Mutating a minibinder against L-carnitine dehydrogenase

The target is L-carnitine dehydrogenase from Staphylococcaceae: MTQLFTYQVTVKDEWLDHNNHMNDAEYNRVFSNATDAYLAYLGLSETEIERRHYTVFTLENHETYQKEVNKDENLTVTVQLVDHDAKRLHAFMTLYDQAQDVCATYEVMLMGIDTNSGRPAPFPEDIAQNIEQDAELVDKEGLDQPKELGRQIGIKRKK

The starting minibinder is: GGEKLFEFFEETAEKLDPEHRKVLEKFIERTKKLSERHKQRLQEMVEFLKKNGLLKTPEVLLEWLEVFFDHLDVTSGRSEDSQFSFKLRNFSQ

Modelled complex:
């Protein structure tokens, strides 16, 4: 791995509401597709998931919405691997428009699963090595932690 | 809340050997101390695992309970706002 993973997508007409803005639900679709592309980049394509009897379970995610996305925009999703262990990935994704403005964010916890046993399971060795290489690239890039990482929502109350 | 969850835990306990039954009993006690929201999330996880055929043996439940509680322990302060998004990636059964 010589560069950080990114995912490119163009807004499709069927994703738009009556105002020609991307529907809220489609932000989740974009991040879900980016997650699949990221797993394929690590070596867990759909074919490899089937062949290995090993897949990934989305345990939890959080999204923020910051800017509307317009018709025909070309979007970029970046993926920052924040942390990992033998069977889990903690990733933070950011959706950018062509102006490089942040439109949305997606924080996700992923868990590996052996589908033959139904058990949480460590990543296969080659996948684990790819994860480590991606983590090293993230560290070398010196990326700031996103402000939205771990963000709690709530109603702020006066005292 | 969680009556069906606890019924399932008791049924599973009857199928476990004594050592694993003690582990499940510890998880049952922890579950009783959960907020109603977290009990509902745990019930949703268990039903999702059952629906997808992932609870292949009683012992597998214990491993998933460990996952659930480890996740809650790490996400302290944030767990009330957590939205569990149970999705298997590119798995079809």
């Amino acid at each position: 791995m010589t560069q950080l993973f990114t995912y490119q997508v163009t807004v499709k007409d069927e994703w738009l509401d009556h105002n020609n803005h991307m529907n809220d639900a489609e932000y989740n679709r974009v991040f879900s597709n980016a997650t699949d592309a990221y797993l394929a980049y690590l070596g867990l394509s759909e074919t490899e998931i089937e062949r290995r009897h090993y897949t990934v379970f989305t345990l939890e995610n959080h999204e923020t919405y910051q800017k509307e996305v317009n018709k025909d925009e070309n979007l970029t999703v970046t993926v920052q691997l924040v942390d990992h262990d033998a069977k889990r990935l903690h990733a933070f994704m950011t959706l950018y428009d062509q102006a490089q403005d942040v439109c949305a964010t997606y924080e996700v916890m992923l868990m590996g699963i052996d589908t033959n046993s139904g058990r949480p399971a460590p990543f296969p060795e080659d996948i684990a090595q790819n994860i480590e290489q991606d983590a090293e690239l993230v560290d070398k890039e010196g990326l700031d932690q996103p402000k939205e990482l771990g963000r709690q929502i709530g109603i702020k109350r006066k005292k | 809340g969680g009556e069906k969850l606890f019924e399932f835990f008791e049924e599973t306990a009857e199928k476990l050997d004594p050592e694993h039954r003690k582990v499940l009993e510890k998880f049952i006690e922890r579950t009783k101390k959960l907020s109603e929201r977290h009990k509902q999330r745990l019930q949703e996880m268990v039903e999702f695992l059952k629906k997808n055929g992932l609870l292949k043996t009683p012992e597998v439940l214990l491993e998933w309970l460990e996952v659930f509680f480890d996740h809650l322990d790490v996400t302290s302060g944030r767990s009330e706002d957590s939205q569990f998004s149970f999705k298997l990636r590119n798995f079809s059964q």

All structures and binding outcomes here are computed predictions, with no experimental measurements behind them.

Are the binder mutations E63F and S82D likely to hurt the interaction? Yes, predicted binding worsens, so the starting design remains the parent sequence, the best so far and the base for the next variant. Binder E63 forms a salt bridge with target R119, and binder S82 hydrogen-bonds to target E60. The variant cannot be placed reliably, perhaps because phenylalanine removes a charge pair while aspartate puts one acid beside another.

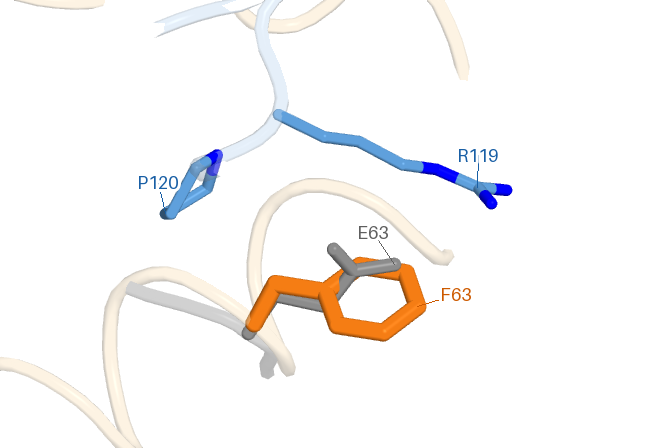
E63F beside target R119 and P120, with the old side chain gray, the new one orange and target residues blue. Only one of the repeated predictions is pictured each time, with dashes for its possible hydrogen bonds; the discussion ignores those that don't recur across predictions.

Do R78H and S92F reduce the binder's affinity? No, predicted affinity seems steady, and neither is kept. Binder R78 forms a salt bridge with target E107 and a hydrogen bond to target H62, whereas histidine rests against target Q152. Binder F92 finds no lasting contact, so the arginine's bonds appear dispensable here.

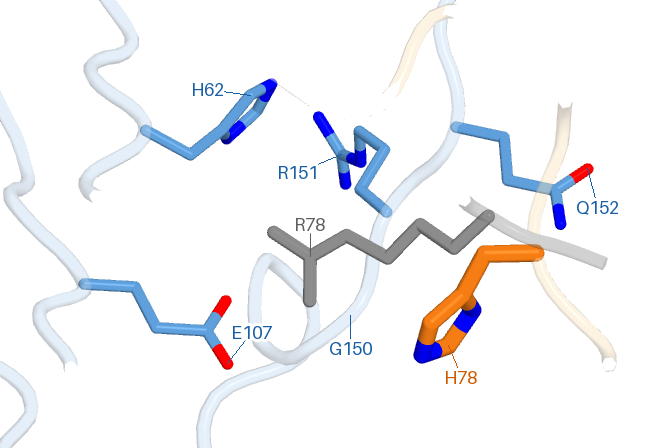
R78H among target H62, E107, G150, R151 and Q152.

Should we worry that K56L, W64L and F86L might wreck binding? Yes, binding is predicted to worsen greatly, with no dependable bound structure. In the parent sequence, W64 nestles among target F57, M111, I113 and P120 and hydrogen-bonds to the backbone of target G118. Leucine can neither fill that space nor make that bond. This is a plausible cause, though binder K56 (against target N116 and S117) and F86 (against target F57) change too.

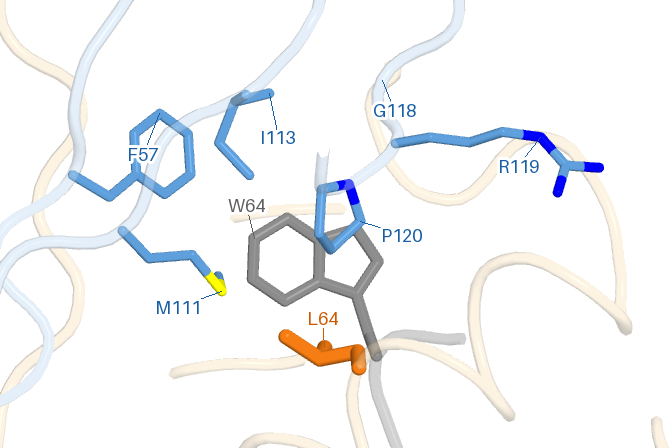
W64L among target F57, M111, I113, G118, R119 and P120.

If the variant with R89H and N90H were made, would it lose grip on the target? No, its modelled grip stays about the same. Binder R89 hydrogen-bonds to target S32 and T58, forms a salt bridge with D36 and pairs backbones with V56. Binder H89 instead pairs backbones with target T58, while position 90 moves from target E46 to F57. The tail seems able to settle another way, but the parent sequence stands.

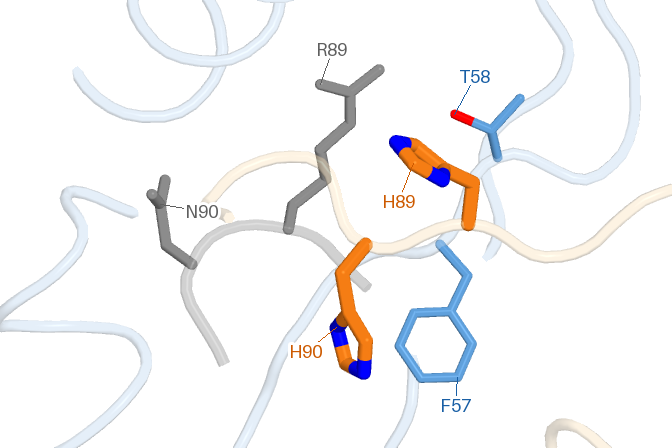
R89H and N90H near target F57 and T58, with the old binder laid onto the new pose.

Do L88Y and R89Q hurt binding? No, computed binding is essentially unchanged, and neither is adopted. Binder Y88 still lies against target F57 and also reaches T55. Binder Q89 replaces the salt bridge to target D36 with a hydrogen bond and keeps the backbone pairing with V56, suggesting that this position needs no positive charge.

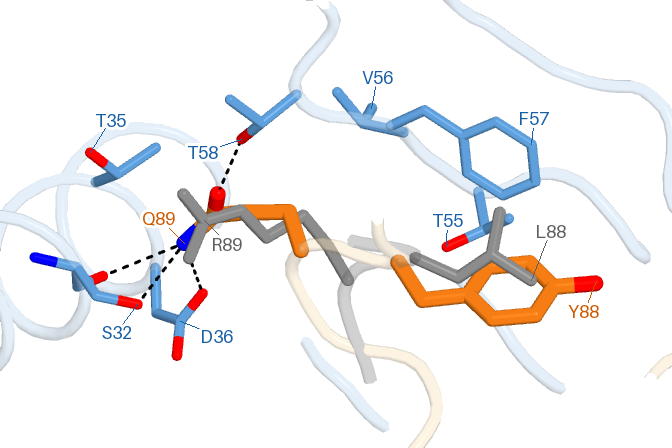
L88Y and R89Q with target S32, D36, T55, V56 and F57.

After L54R and V67S, does binding go down? Yes, it is predicted to fall sharply, and no reliable complex emerges. Binder L54 sits against target G118, while V67, on the binder's fourth helix, meets target L59, M111 and P120. Charged or polar replacements probably suit these nonpolar contacts poorly, though either mutation could be responsible.

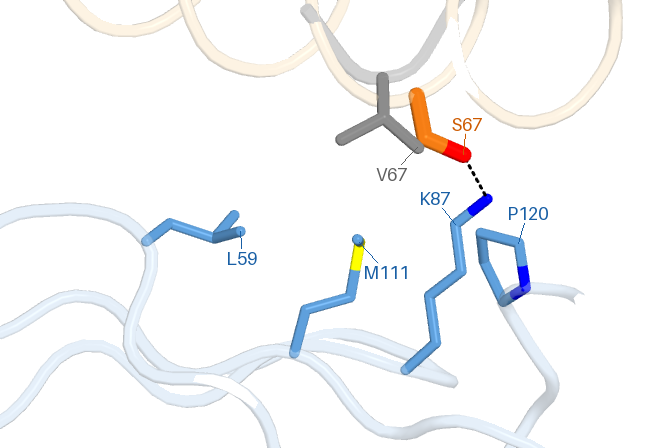
V67S facing target L59, M111 and P120.

Are Q83Y, F91D and S92Y likely to hurt the interaction? No, the predicted interaction stays much the same, as does the parent sequence. The original residues only graze the target. Afterwards binder Y83 brushes target E60, and binder D91 and Y92 have no stable partners, so there seems to be little lost or gained.

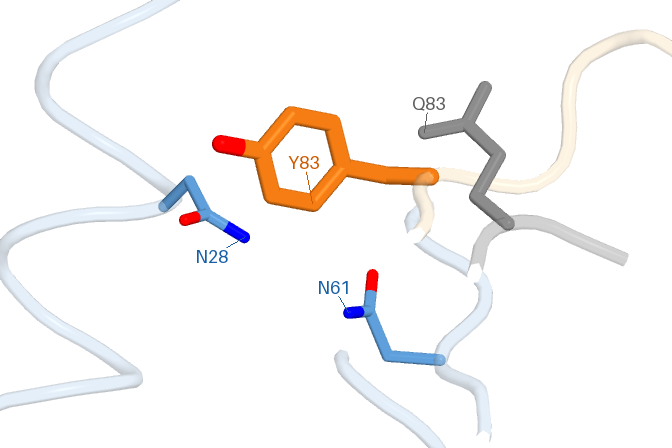
Q83Y near target N28 and N61, with the old binder laid onto the new pose.

Do E63D, R89Y and N90G reduce affinity? No, predicted affinity increases, and this variant becomes the parent sequence. Binder D63 keeps the salt bridge to target R119 and now touches P120. Binder Y89 gives up arginine's side-chain bonds but lies against target T35, D36, L39 and V56, with its backbone bonds intact. Binder G90 only skims target E46, where asparagine rested. A shorter acid, a broad ring and a more flexible tail could each contribute.

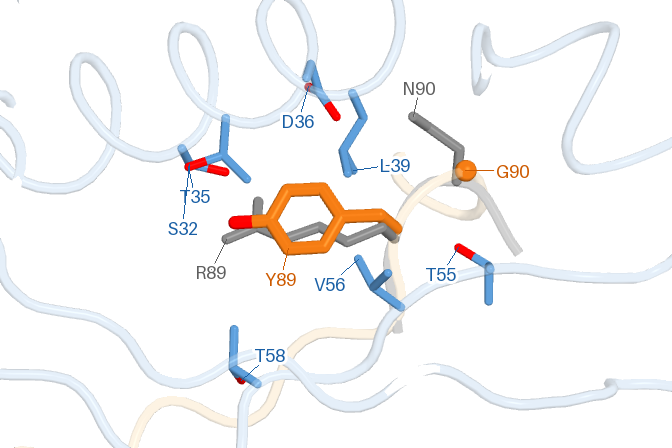
R89Y and N90G with target T35, D36, L39, T55 and V56.

Is there reason to fear that E14K and R41A might spoil binding? Yes, binding is predicted to worsen. Binder position 14 has no steady contact before or after, but alanine removes the salt bridge from binder R41 to target E60. The binder also shifts: among other changes, its M45 leaves target F57, its W64 leaves target M111, and its L54 moves from target I113 to F57.

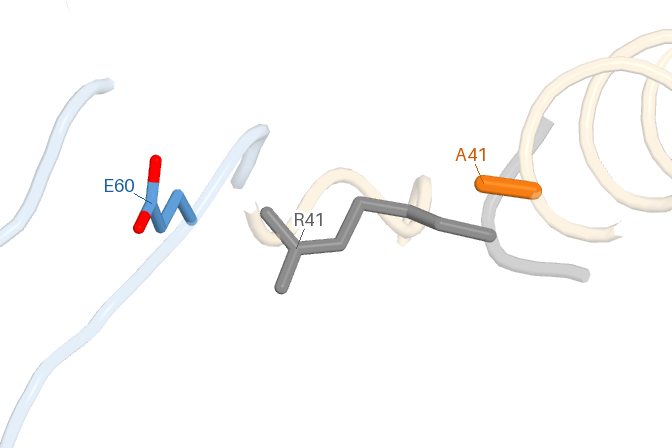
R41A beside target E60.

Would the R37K variant lose grip on the target? Yes, its grip is expected to loosen. Neither arginine nor lysine holds a contact with the target here, so direct contacts do not explain it. The binder shifts just as in the previous variant, which cautions against blaming that result solely on the lost salt bridge.

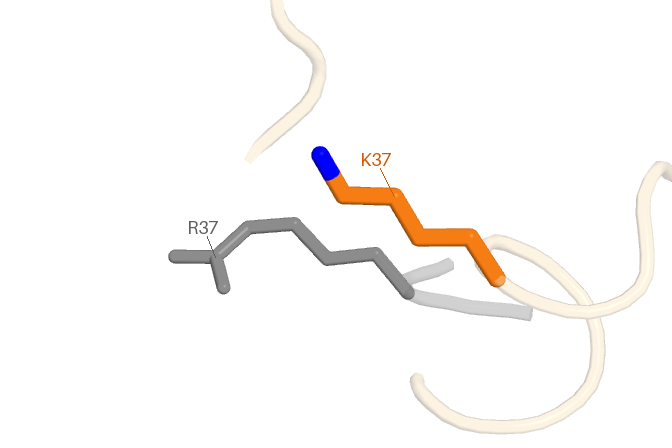
R37K, with no target residue close enough to be drawn.

Does F91M hurt binding? No, modelled binding is essentially unchanged, and the parent sequence keeps F91. Both side chains lean on target T115, and binder Y89 picks up a contact with target T58. An aromatic ring seems optional at position 91.

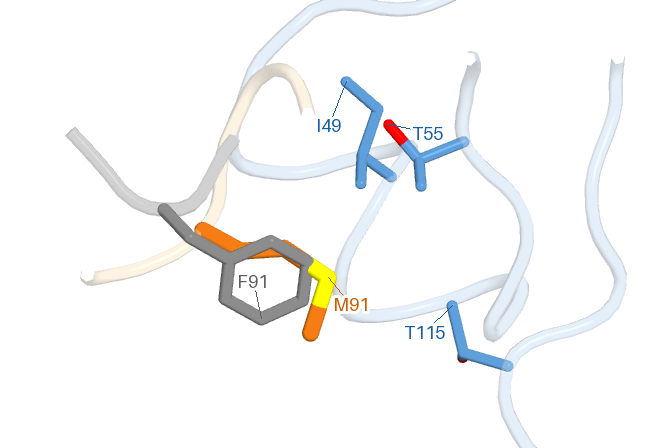
F91M near target I49, T55 and T115.

Does binding drop after S79R and G90I? Yes, predicted binding drops steeply. Binder S79 only brushes target E60, whereas R79 reaches target H62 and Q152 and forms a salt bridge with E107. However, binder R78 loses its hydrogen bond to target H62, binder D63 leaves target P120, and binder I90 finds no steady partner. Competition between neighboring arginines or a stiffer tail might outweigh the new contacts.

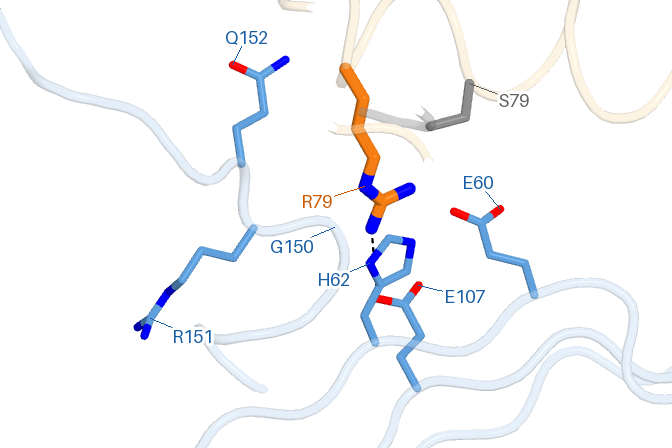
S79R near target E60, H62, E107 and Q152, with the old binder laid onto the new pose.

Is F48V likely to hurt the interaction? No, it is predicted to help, and it joins the parent sequence. Valine, on the binder's third helix, still touches target F57. Binder L54 trades target I113 for T115, binder V60 gains target G118, and binder W64 gains target R119. The smaller side chain may let its neighbors settle closer to this stretch of the target.

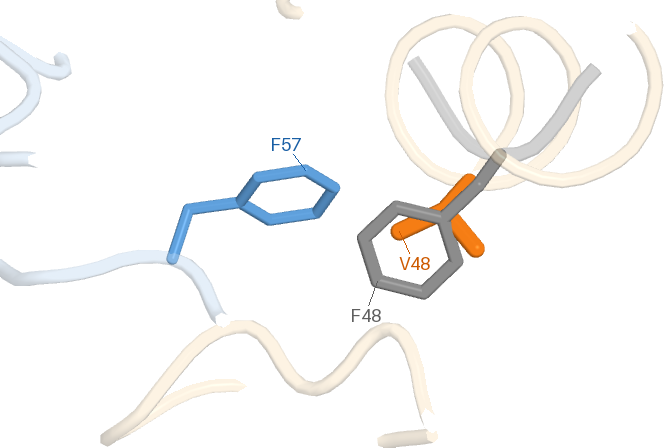
F48V against target F57.

Do T75S and S76G reduce affinity? No, computed affinity rises, and both are carried forward. Binder S75 hydrogen-bonds to target E60 just as threonine does, and binder position 76 has no lasting contact in either form. The contacts leave this gain unexplained.

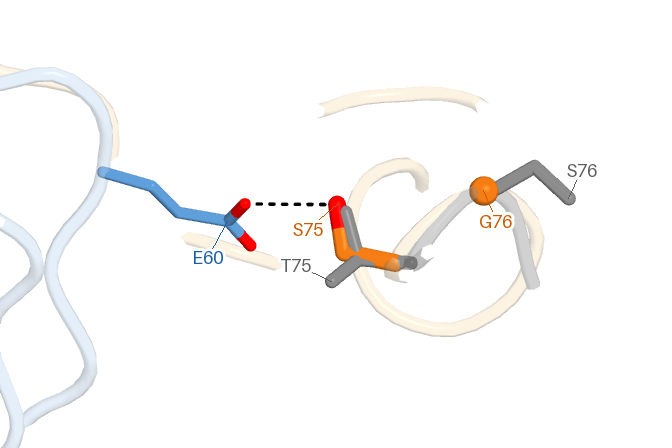
T75S and S76G near target E60.

Should we be concerned that V60E, L88K and F91Y might ruin binding? Yes, predicted binding is far worse, with no trustworthy placement on the target. In the parent sequence, V60 meets target G118 and R119, L88 meets target T55, F57 and I113, and F91 meets target T115. Putting charges into the close nonpolar contacts made by valine and leucine is a likely cause, though untested separately.

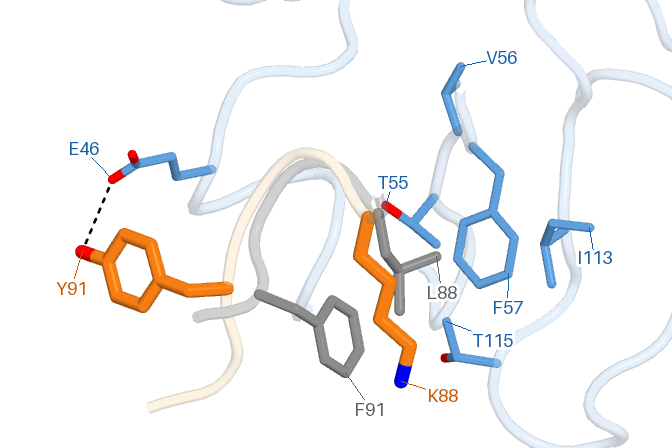
L88K and F91Y with target T55, F57, I113 and T115.

If the L49K variant were made, would it lose grip? Yes, its modelled grip loosens greatly, and its bound position becomes uncertain. Binder L49 only grazes target I113, which hardly accounts for so large an effect. The leucine may support the binder's own fold, or lysine may be unwelcome near this hydrophobic surface.

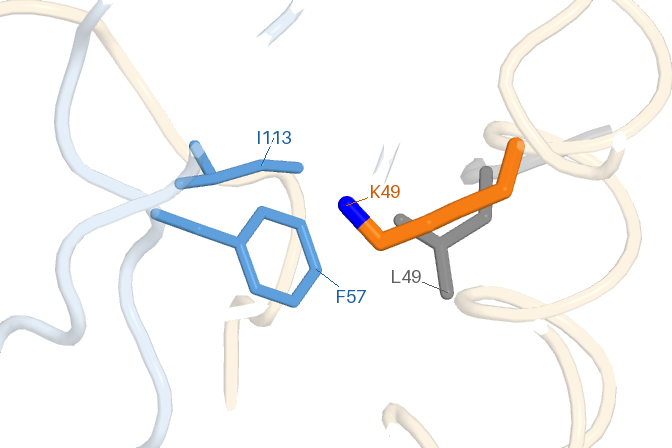
L49K near target F57 and I113, with the variant laid onto the earlier design's pose.

Do L54T, S75W and S82L hurt binding? Yes, they are predicted to hurt it badly, leaving no convincing complex. In the parent sequence, L54 lies against target T115 and G118, S75 hydrogen-bonds to target E60, and S82 tucks against target E60 and H62. Bulky replacements for the serines may not fit, and threonine may fall short of leucine's reach.

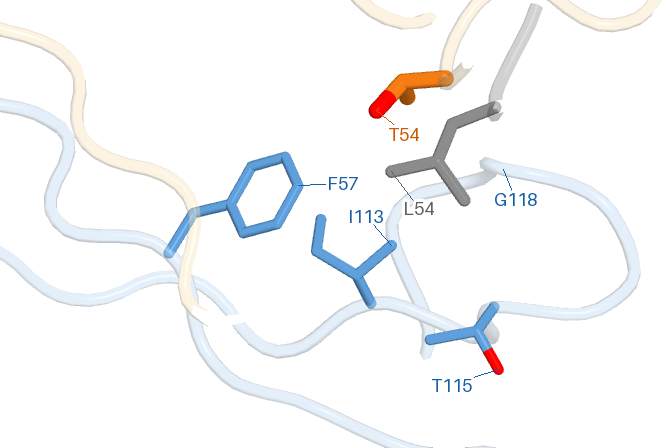
L54T near target F57, I113, T115 and G118.

The best design overall carries F48V, E63D, T75S, S76G, R89Y and N90G. It has a confidently modelled interface and is predicted to bind far better than the start.

Its sequence is: GGEKLFEFFEETAEKLDPEHRKVLEKFIERTKKLSERHKQRLQEMVEVLKKNGLLKTPEVLLDWLEVFFDHLDVSGGRSEDSQFSFKLYGFSQ

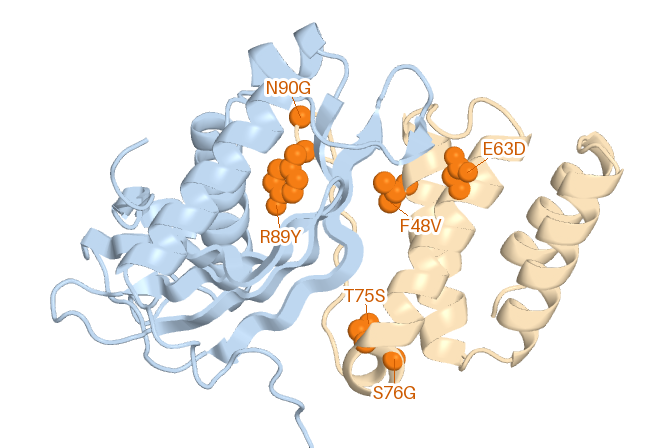
The final complex, with the target pale blue, the binder pale orange and the side chains that differ from the start as orange spheres.

The predictions favor a binder that covers the target's hydrophobic surface around F57, L59, M111, I113 and P120. Binder W64 and V67 sit at its center, with nonpolar M45, V48, L54, V60, F86 and L88 around them. Bigger is not always better, since valine outperforms phenylalanine at binder position 48.

Around that core, the favored design has an acid at position 63 for target R119, and H71 and small serines at 75, 79 and 82 around target E60. Its tail pairs backbones with the target strand at V56 and T58, with tyrosine at binder position 89 and glycine at 90, although binder positions 78, 89, 91 and 92 tolerate some variety.

The predictions argue against lysine at binder positions 37 and 49, even though neither original residue makes much contact. Less directly, from variants with several mutations, they discourage shrinking binder W64, putting charged or polar residues into the hydrophobic contacts, and crowding target E60 with bulky or acidic side chains.